# Changing an antibody against a DUF4183 protein, residue by residue

The target is a DUF4183 domain-containing protein from Bacillaceae: MAIIKPFLDAQRFAATIGDGTPDGDDLDFVFADTTPDAGLTAFPTVFASYNLYVNGVLQLDAESTFDGTTLTIIDGNLQNAGVPITIEFLVN

The starting binder is an antibody Fv, with heavy and light variable domains: VH: EVQLQQSGAELVRPGASVKLSCKASGYDFEVNGYHWVKQTPVHGLEWIGAIKPRFGYTVYNQKFKGKATLTADISSTTAYMELRSLTSEDSAVYFCISRVGKESQKYWGQGTTLTVSS VL: DIVMTQSPSSLAVSAGEKVTLSCKSSQSLLYPEGSKRPLAWYQQKPGLSPTLLIYWDSTPLSGVPDRFTGSGSGTDFTLTITSVQAEDLAVYYCKQTFGGSTFGGGTKLEIK

Predicted complex (target, then binder):
Amino acid sequence: MAIIKPFLDAQRFAATIGDGTPDGDDLDFVFADTTPDAGLTAFPTVFASYNLYVNGVLQLDAESTFDGTTLTIIDGNLQNAGVPITIEFLVN
Amino acid sequence: EVQLQQSGAELVRPGASVKLSCKASGYDFEVNGYHWVKQTPVHGLEWIGAIKPRFGYTVYNQKFKGKATLTADISSTTAYMELRSLTSEDSAVYFCISRVGKESQKYWGQGTTLTVSS
Amino acid sequence: DIVMTQSPSSLAVSAGEKVTLSCKSSQSLLYPEGSKRPLAWYQQKPGLSPTLLIYWDSTPLSGVPDRFTGSGSGTDFTLTITSVQAEDLAVYYCKQTFGGSTFGGGTKLEIK
């Protein structure tokens, strides 16, 4: 009898602050606003968690939301337009 | 209960500097942005800038660059705004503003009245 | 800088009347490929700090009475108050966050 280790995959989506849509002080991103890893055509619908990096800094849970379609960066509209972001979904 | 408690009224002379404080309580300080707004009868509300205490990110209205400096102290959960080279045009009520978590609701401090007179 | 112009500067109406407050931006607040406008409305009652009423030009904050309605286009925005109440005595400000953050000059609403 073999024990099968869990398999995780990372799906990454790059953008800049300037690619987002203002939502008051916040900033909204949909898949179309991003440059994904090769072969990706959407944000995943099933995933274990996501990480958001703004200027290379991992954001805390209170600093973003995701509703299945739109990732919102809390206070993201206050950042400079050229600041890079990366969204990383951890998919089983 | 979320509260922003601002420092008391200031009366200062032209040419001086002043440092206004905004003490946050009732929620996580470092993950929220803290905005500062100036209010005068002539100009109404003017946005000065914002600071995010985690990593000290700041953004300023160009009009207030060189006039205002925003800082924060995470250990005391206090945001600060220093105004330098004061003139009578700096006389105003100054508000600090933040958010609770991920909500769209904004919380405003009670305001600090600054009077600059000779 | 994006200039926000509000009109009228003040008005007085009787309770129960409908009022419409205007806010105009010096440039479009609509991003290419976007349909949302980063325009907010704030209410400041006498002696109190401002409070948020409307964001995304037309989305009310939870708990805001139904009589407050926001609408707008790329440069022209309105706040409508149907059946004004005595408690609506305030100065109303619009604010844009398309580029930087700019408030309008405010509209003072008085209730006769």

The site combines strands, loops and helical segments. It includes the target's acidic D23, D25, D26, D61, E63 and D75, hydrophobic V57, L60, I74 and L78, and polar N77 and Q79.

Binder residues are marked heavy or light, and numbering runs sequentially along each chain. Every structure and binding effect here is a computational prediction, not a measurement.

## Heavy R54A

How does heavy R54A affect recognition of the target? Predicted recognition suffers. In CDR-H2, the arginine forms a salt bridge with target E63, rests against it, and hydrogen-bonds to the backbone of target L58. The variant has no reliable pose, but alanine's methyl group can supply neither polar interaction, which probably explains the loss.

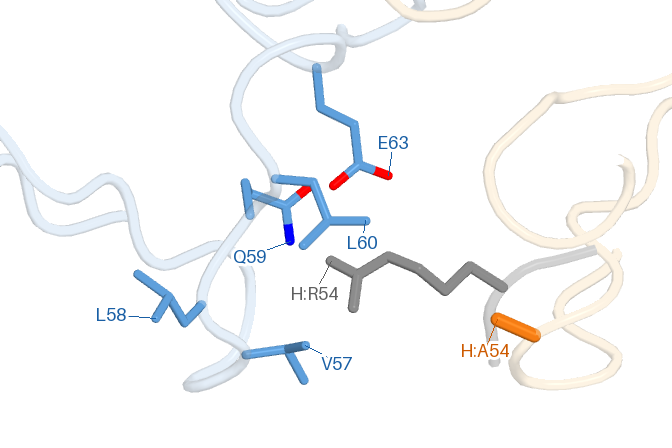
Heavy R54A overlaid on the earlier pose, with the old side chain gray, the new one orange, and target residues including L58 and E63 blue. These views use one predicted model apiece and draw its polar contacts as dashes; some don't hold up in repeat predictions, and the text doesn't count them.

## Light K36R

Would light K36R outcompete the running best? Plausibly not; they are predicted to be evenly matched. This CDR-L1 lysine pairs with target D28, while arginine reaches both target D23 and D28. Elsewhere, heavy K102 loses its salt bridge to target D61, perhaps cancelling the gain. The lysine stays.

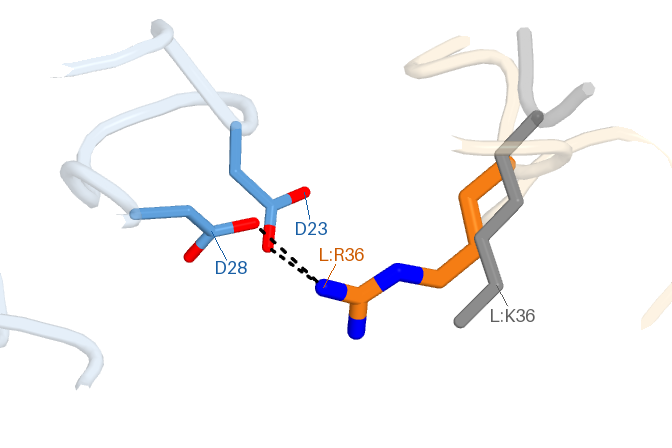
Light K36R near target D23 and D28, with the old binder overlaid on the new pose.

## Heavy R99I

Does binding drop with heavy R99I? Yes, predicted binding drops sharply. The CDR-H3 arginine makes a salt bridge with target D26 and lies against target I74. Isoleucine is hydrophobic but shorter and uncharged, and the variant cannot be placed with confidence. Lost charge or lost reach could be responsible.

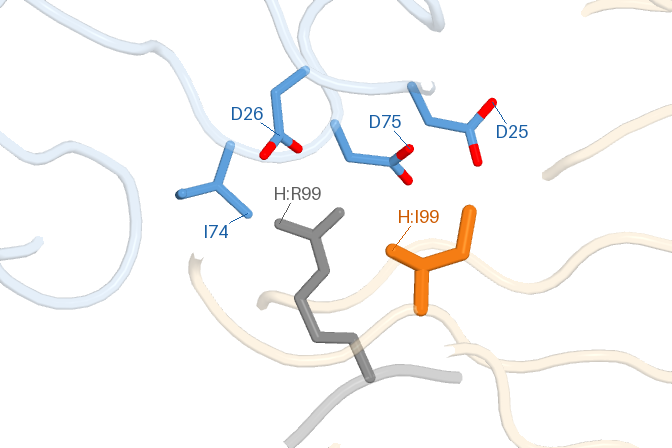
Heavy R99I with target D25, D26, I74 and D75.

## Heavy R99M

Should heavy R99M bind worse than the running best? Yes, it is expected to bind far worse. Methionine better mimics arginine's long, flexible stem, yet it too yields no dependable pose. Together, the two replacements suggest that packing against target I74 is not enough without a charged tip for target D26.

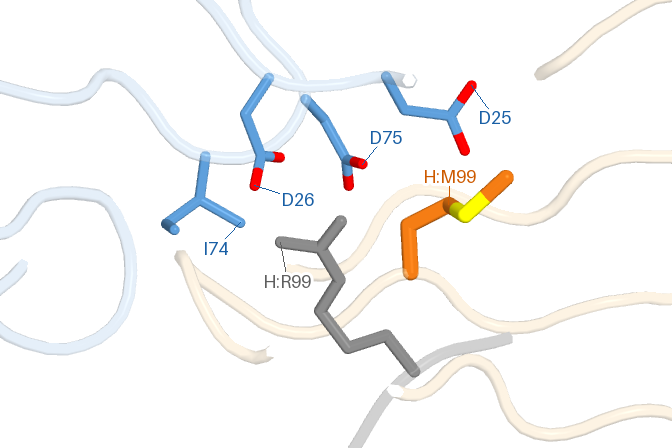
Heavy R99M overlaid on the earlier pose, near target D26 and I74.

## Heavy K102N

Does heavy K102N compromise recognition? Yes, modelled recognition is severely compromised. This CDR-H3 lysine forms a salt bridge with target D61, hydrogen-bonds to the backbones of target D61 and S64, and packs against target A62 and T65. The variant's pose is uncertain, but a short, neutral asparagine probably cannot hold that network together.

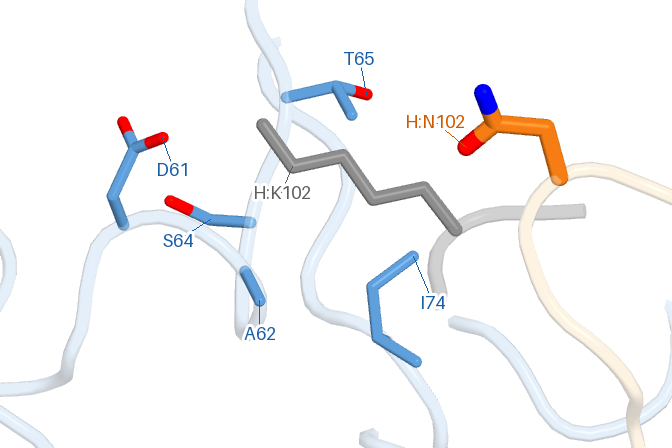
Heavy K102N with target D61, A62, S64 and T65.

## Heavy R54V

What does heavy R54V do to recognition? It is predicted to suffer. Valine offers more hydrophobic surface than alanine, but still cannot replace arginine's bonds to target E63 and the L58 backbone. No convincing pose emerges, and both changes here point to a need for length and positive charge.

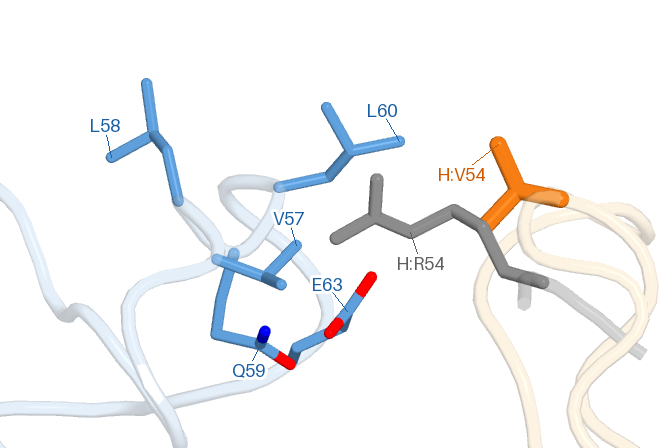
Heavy R54V with target L58, L60 and E63.

## Heavy Y57L

Would heavy Y57L beat the running best to the target? Probably not; the prediction puts them level. The CDR-H2 tyrosine only grazes target Q79, and leucine just brushes target L78 and Q79. With so little contact, there seems to be little at stake, and the tyrosine is retained.

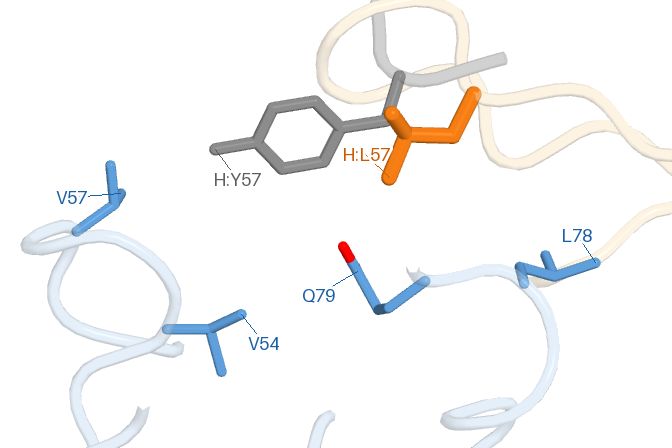
Heavy Y57L with target V57, L78 and Q79.

## Heavy G33D

Does binding fall with heavy G33D? Yes, computed binding falls. The backbone of this CDR-H1 glycine hydrogen-bonds to target D75. The variant has no trustworthy pose, but aspartate would bring a negative charge near that acidic residue, so repulsion is a reasonable guess.

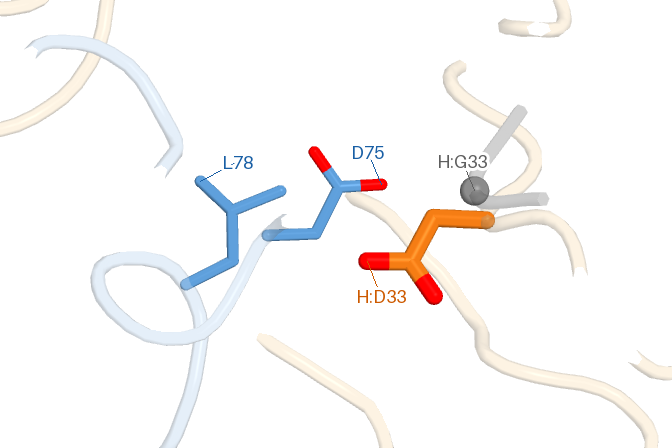
Heavy G33D with target D75 and L78.

## Heavy K52Y

Should we expect heavy K52Y to bind worse than the running best? Yes, much worse, according to the prediction. The CDR-H2 lysine forms a salt bridge with target E63. Tyrosine trades that charge for a bulky ring, and either difference could hurt; the pose is too uncertain to tell. The starting design remains the running best.

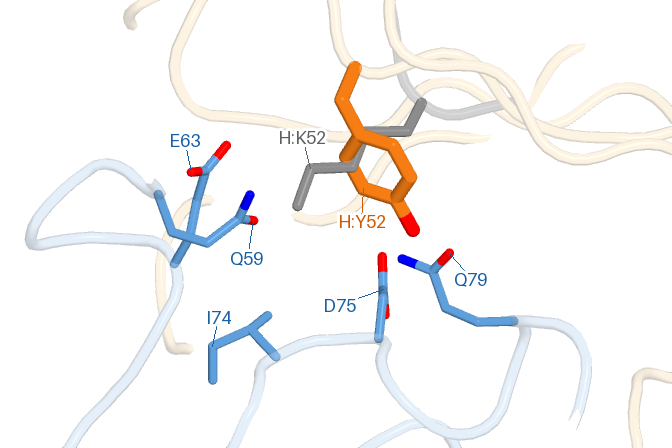
Heavy K52Y with target Q59, E63 and D75.

## Light S101W

Does light S101W impair recognition? No, predicted recognition improves. The CDR-L3 serine has no consistent contact with the target, whereas tryptophan hydrogen-bonds to target D25. Its larger side chain, carrying a ring NH donor, apparently spans a gap that serine cannot. Heavy Y57 also settles against target L78. This variant becomes the running best.

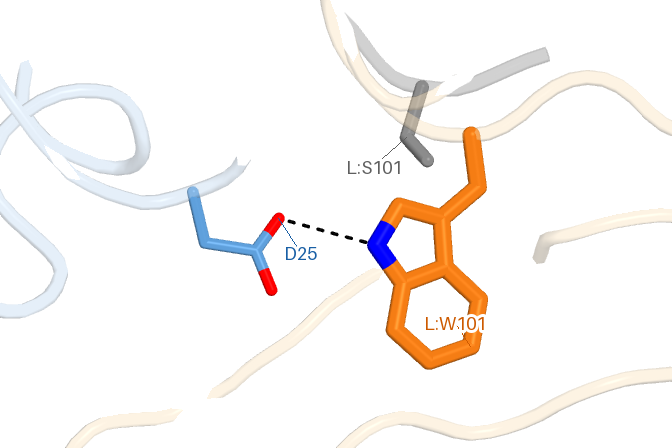
Light S101W with target D25.

## Light F98S

How does recognition respond to light F98S? It looks essentially the same in the prediction. The CDR-L3 phenylalanine uses its backbone to hydrogen-bond to target N77, which serine only skims. The contacts do not explain why losing that bond costs so little. The change is not carried forward.

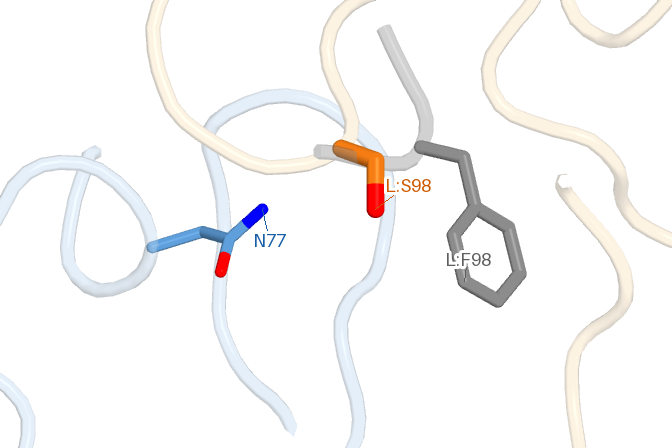
Light F98S with target N77.

## Heavy V31H

Would heavy V31H outcompete the running best? No, it is predicted to lose by a wide margin. In CDR-H1, valine nestles against target L60 and E63. Histidine is larger and more polar, so it may fit this spot poorly, though there is no reliable pose to confirm that. The valine stays.

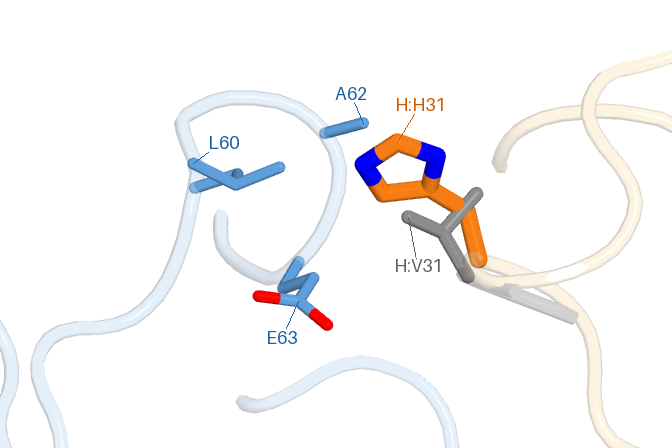
Heavy V31H with target L60, A62 and E63.

## Heavy G33Y

Does binding drop with heavy G33Y? No, predicted binding climbs steeply. In the running best, this glycine makes only glancing contact with target D75. Tyrosine packs against target D75 and L78 and hydrogen-bonds to target Q79. Heavy R99 also gains packing against target D75, while heavy Y57 loses its own against target L78 and Q79.

There is evidently room here for a neutral ring with a polar tip, which suggests that aspartate's problem is charge rather than size. The change joins light S101W in the running best.

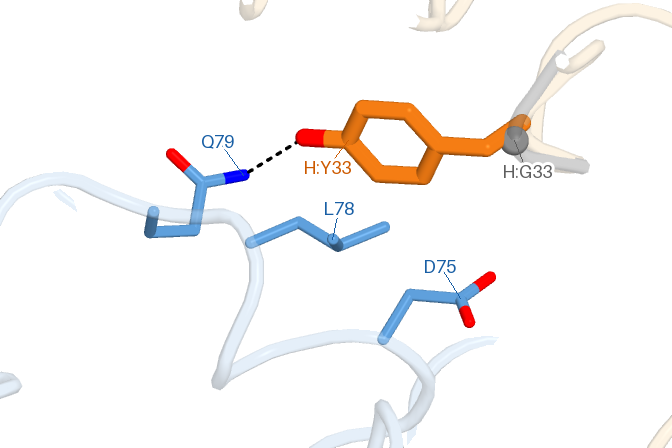
Heavy G33Y with target D75, L78 and Q79.

## Light Y31N

Should light Y31N bind worse than the running best? No, it is expected to bind about as well. The CDR-L1 tyrosine lies against target P22 and D23 and hydrogen-bonds to the backbone of target G24. Asparagine packs against target T21 instead. Light E33 gains a hydrogen bond to that threonine, but also comes near the like-charged target D33. Gains and losses may balance, and the tyrosine is kept.

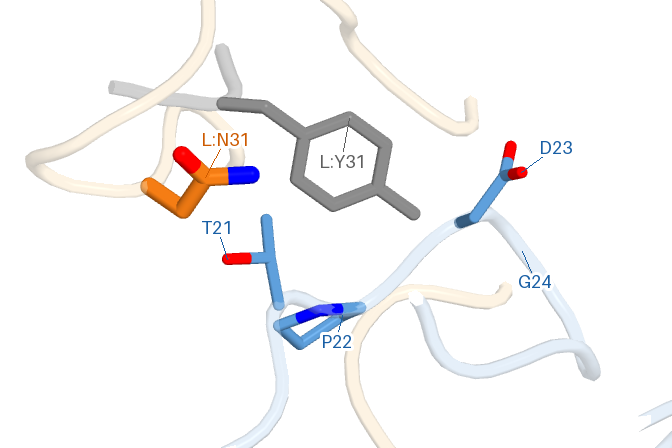
Light Y31N with target T21, P22, D23 and G24.

## Heavy D28E

Does heavy D28E compromise recognition? No, modelled recognition is essentially unaffected. Aspartate and glutamate carry the same charge, and both scarcely reach target A62 from this CDR-H1 position. Heavy R99 loses its packing against target D75 with little apparent cost. The running best stands.

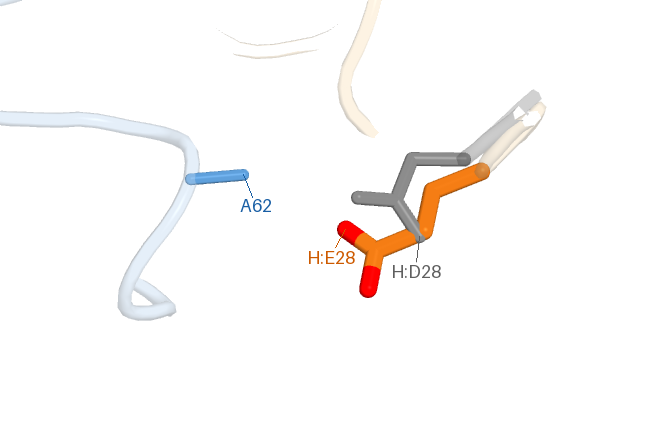
Heavy D28E with target A62.

## Heavy G33Y with light S101W

The overall best design carries heavy G33Y and light S101W. It has a confidently modelled interface and is predicted to bind far better than the start.

Its sequence is: VH: EVQLQQSGAELVRPGASVKLSCKASGYDFEVNYYHWVKQTPVHGLEWIGAIKPRFGYTVYNQKFKGKATLTADISSTTAYMELRSLTSEDSAVYFCISRVGKESQKYWGQGTTLTVSS VL: DIVMTQSPSSLAVSAGEKVTLSCKSSQSLLYPEGSKRPLAWYQQKPGLSPTLLIYWDSTPLSGVPDRFTGSGSGTDFTLTITSVQAEDLAVYYCKQTFGGWTFGGGTKLEIK

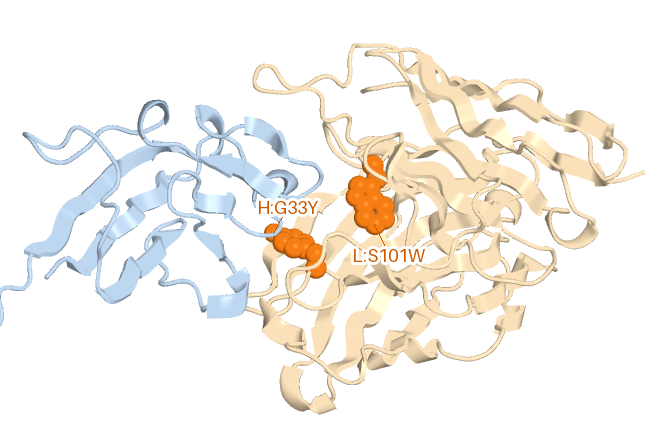
The whole complex, with the target pale blue, the binder pale orange, and the side chains from heavy G33Y and light S101W as orange spheres.

## What this target wants

The predictions favor long, positively charged side chains facing the target's acids: heavy K52 and R54 at target E63, heavy R99 at target D26 and D75, and heavy K102 at target D61. They also favor compact, hydrophobic valine over histidine at heavy 31, beside target L60.

Around that core, they favor aromatic residues that can both pack and hydrogen-bond where small residues leave room: tyrosine at heavy 33 for target D75, L78 and Q79, and tryptophan at light 101 for target D25. Heavy 28 and 57 and light 31, 36 and 98 each tolerate the replacement tried, without a clear gain.

The changes to avoid, on these predictions, are neutralizing those heavy-chain lysines and arginines, putting a larger polar residue at heavy 31, and placing an acid at heavy 33 beside target D75.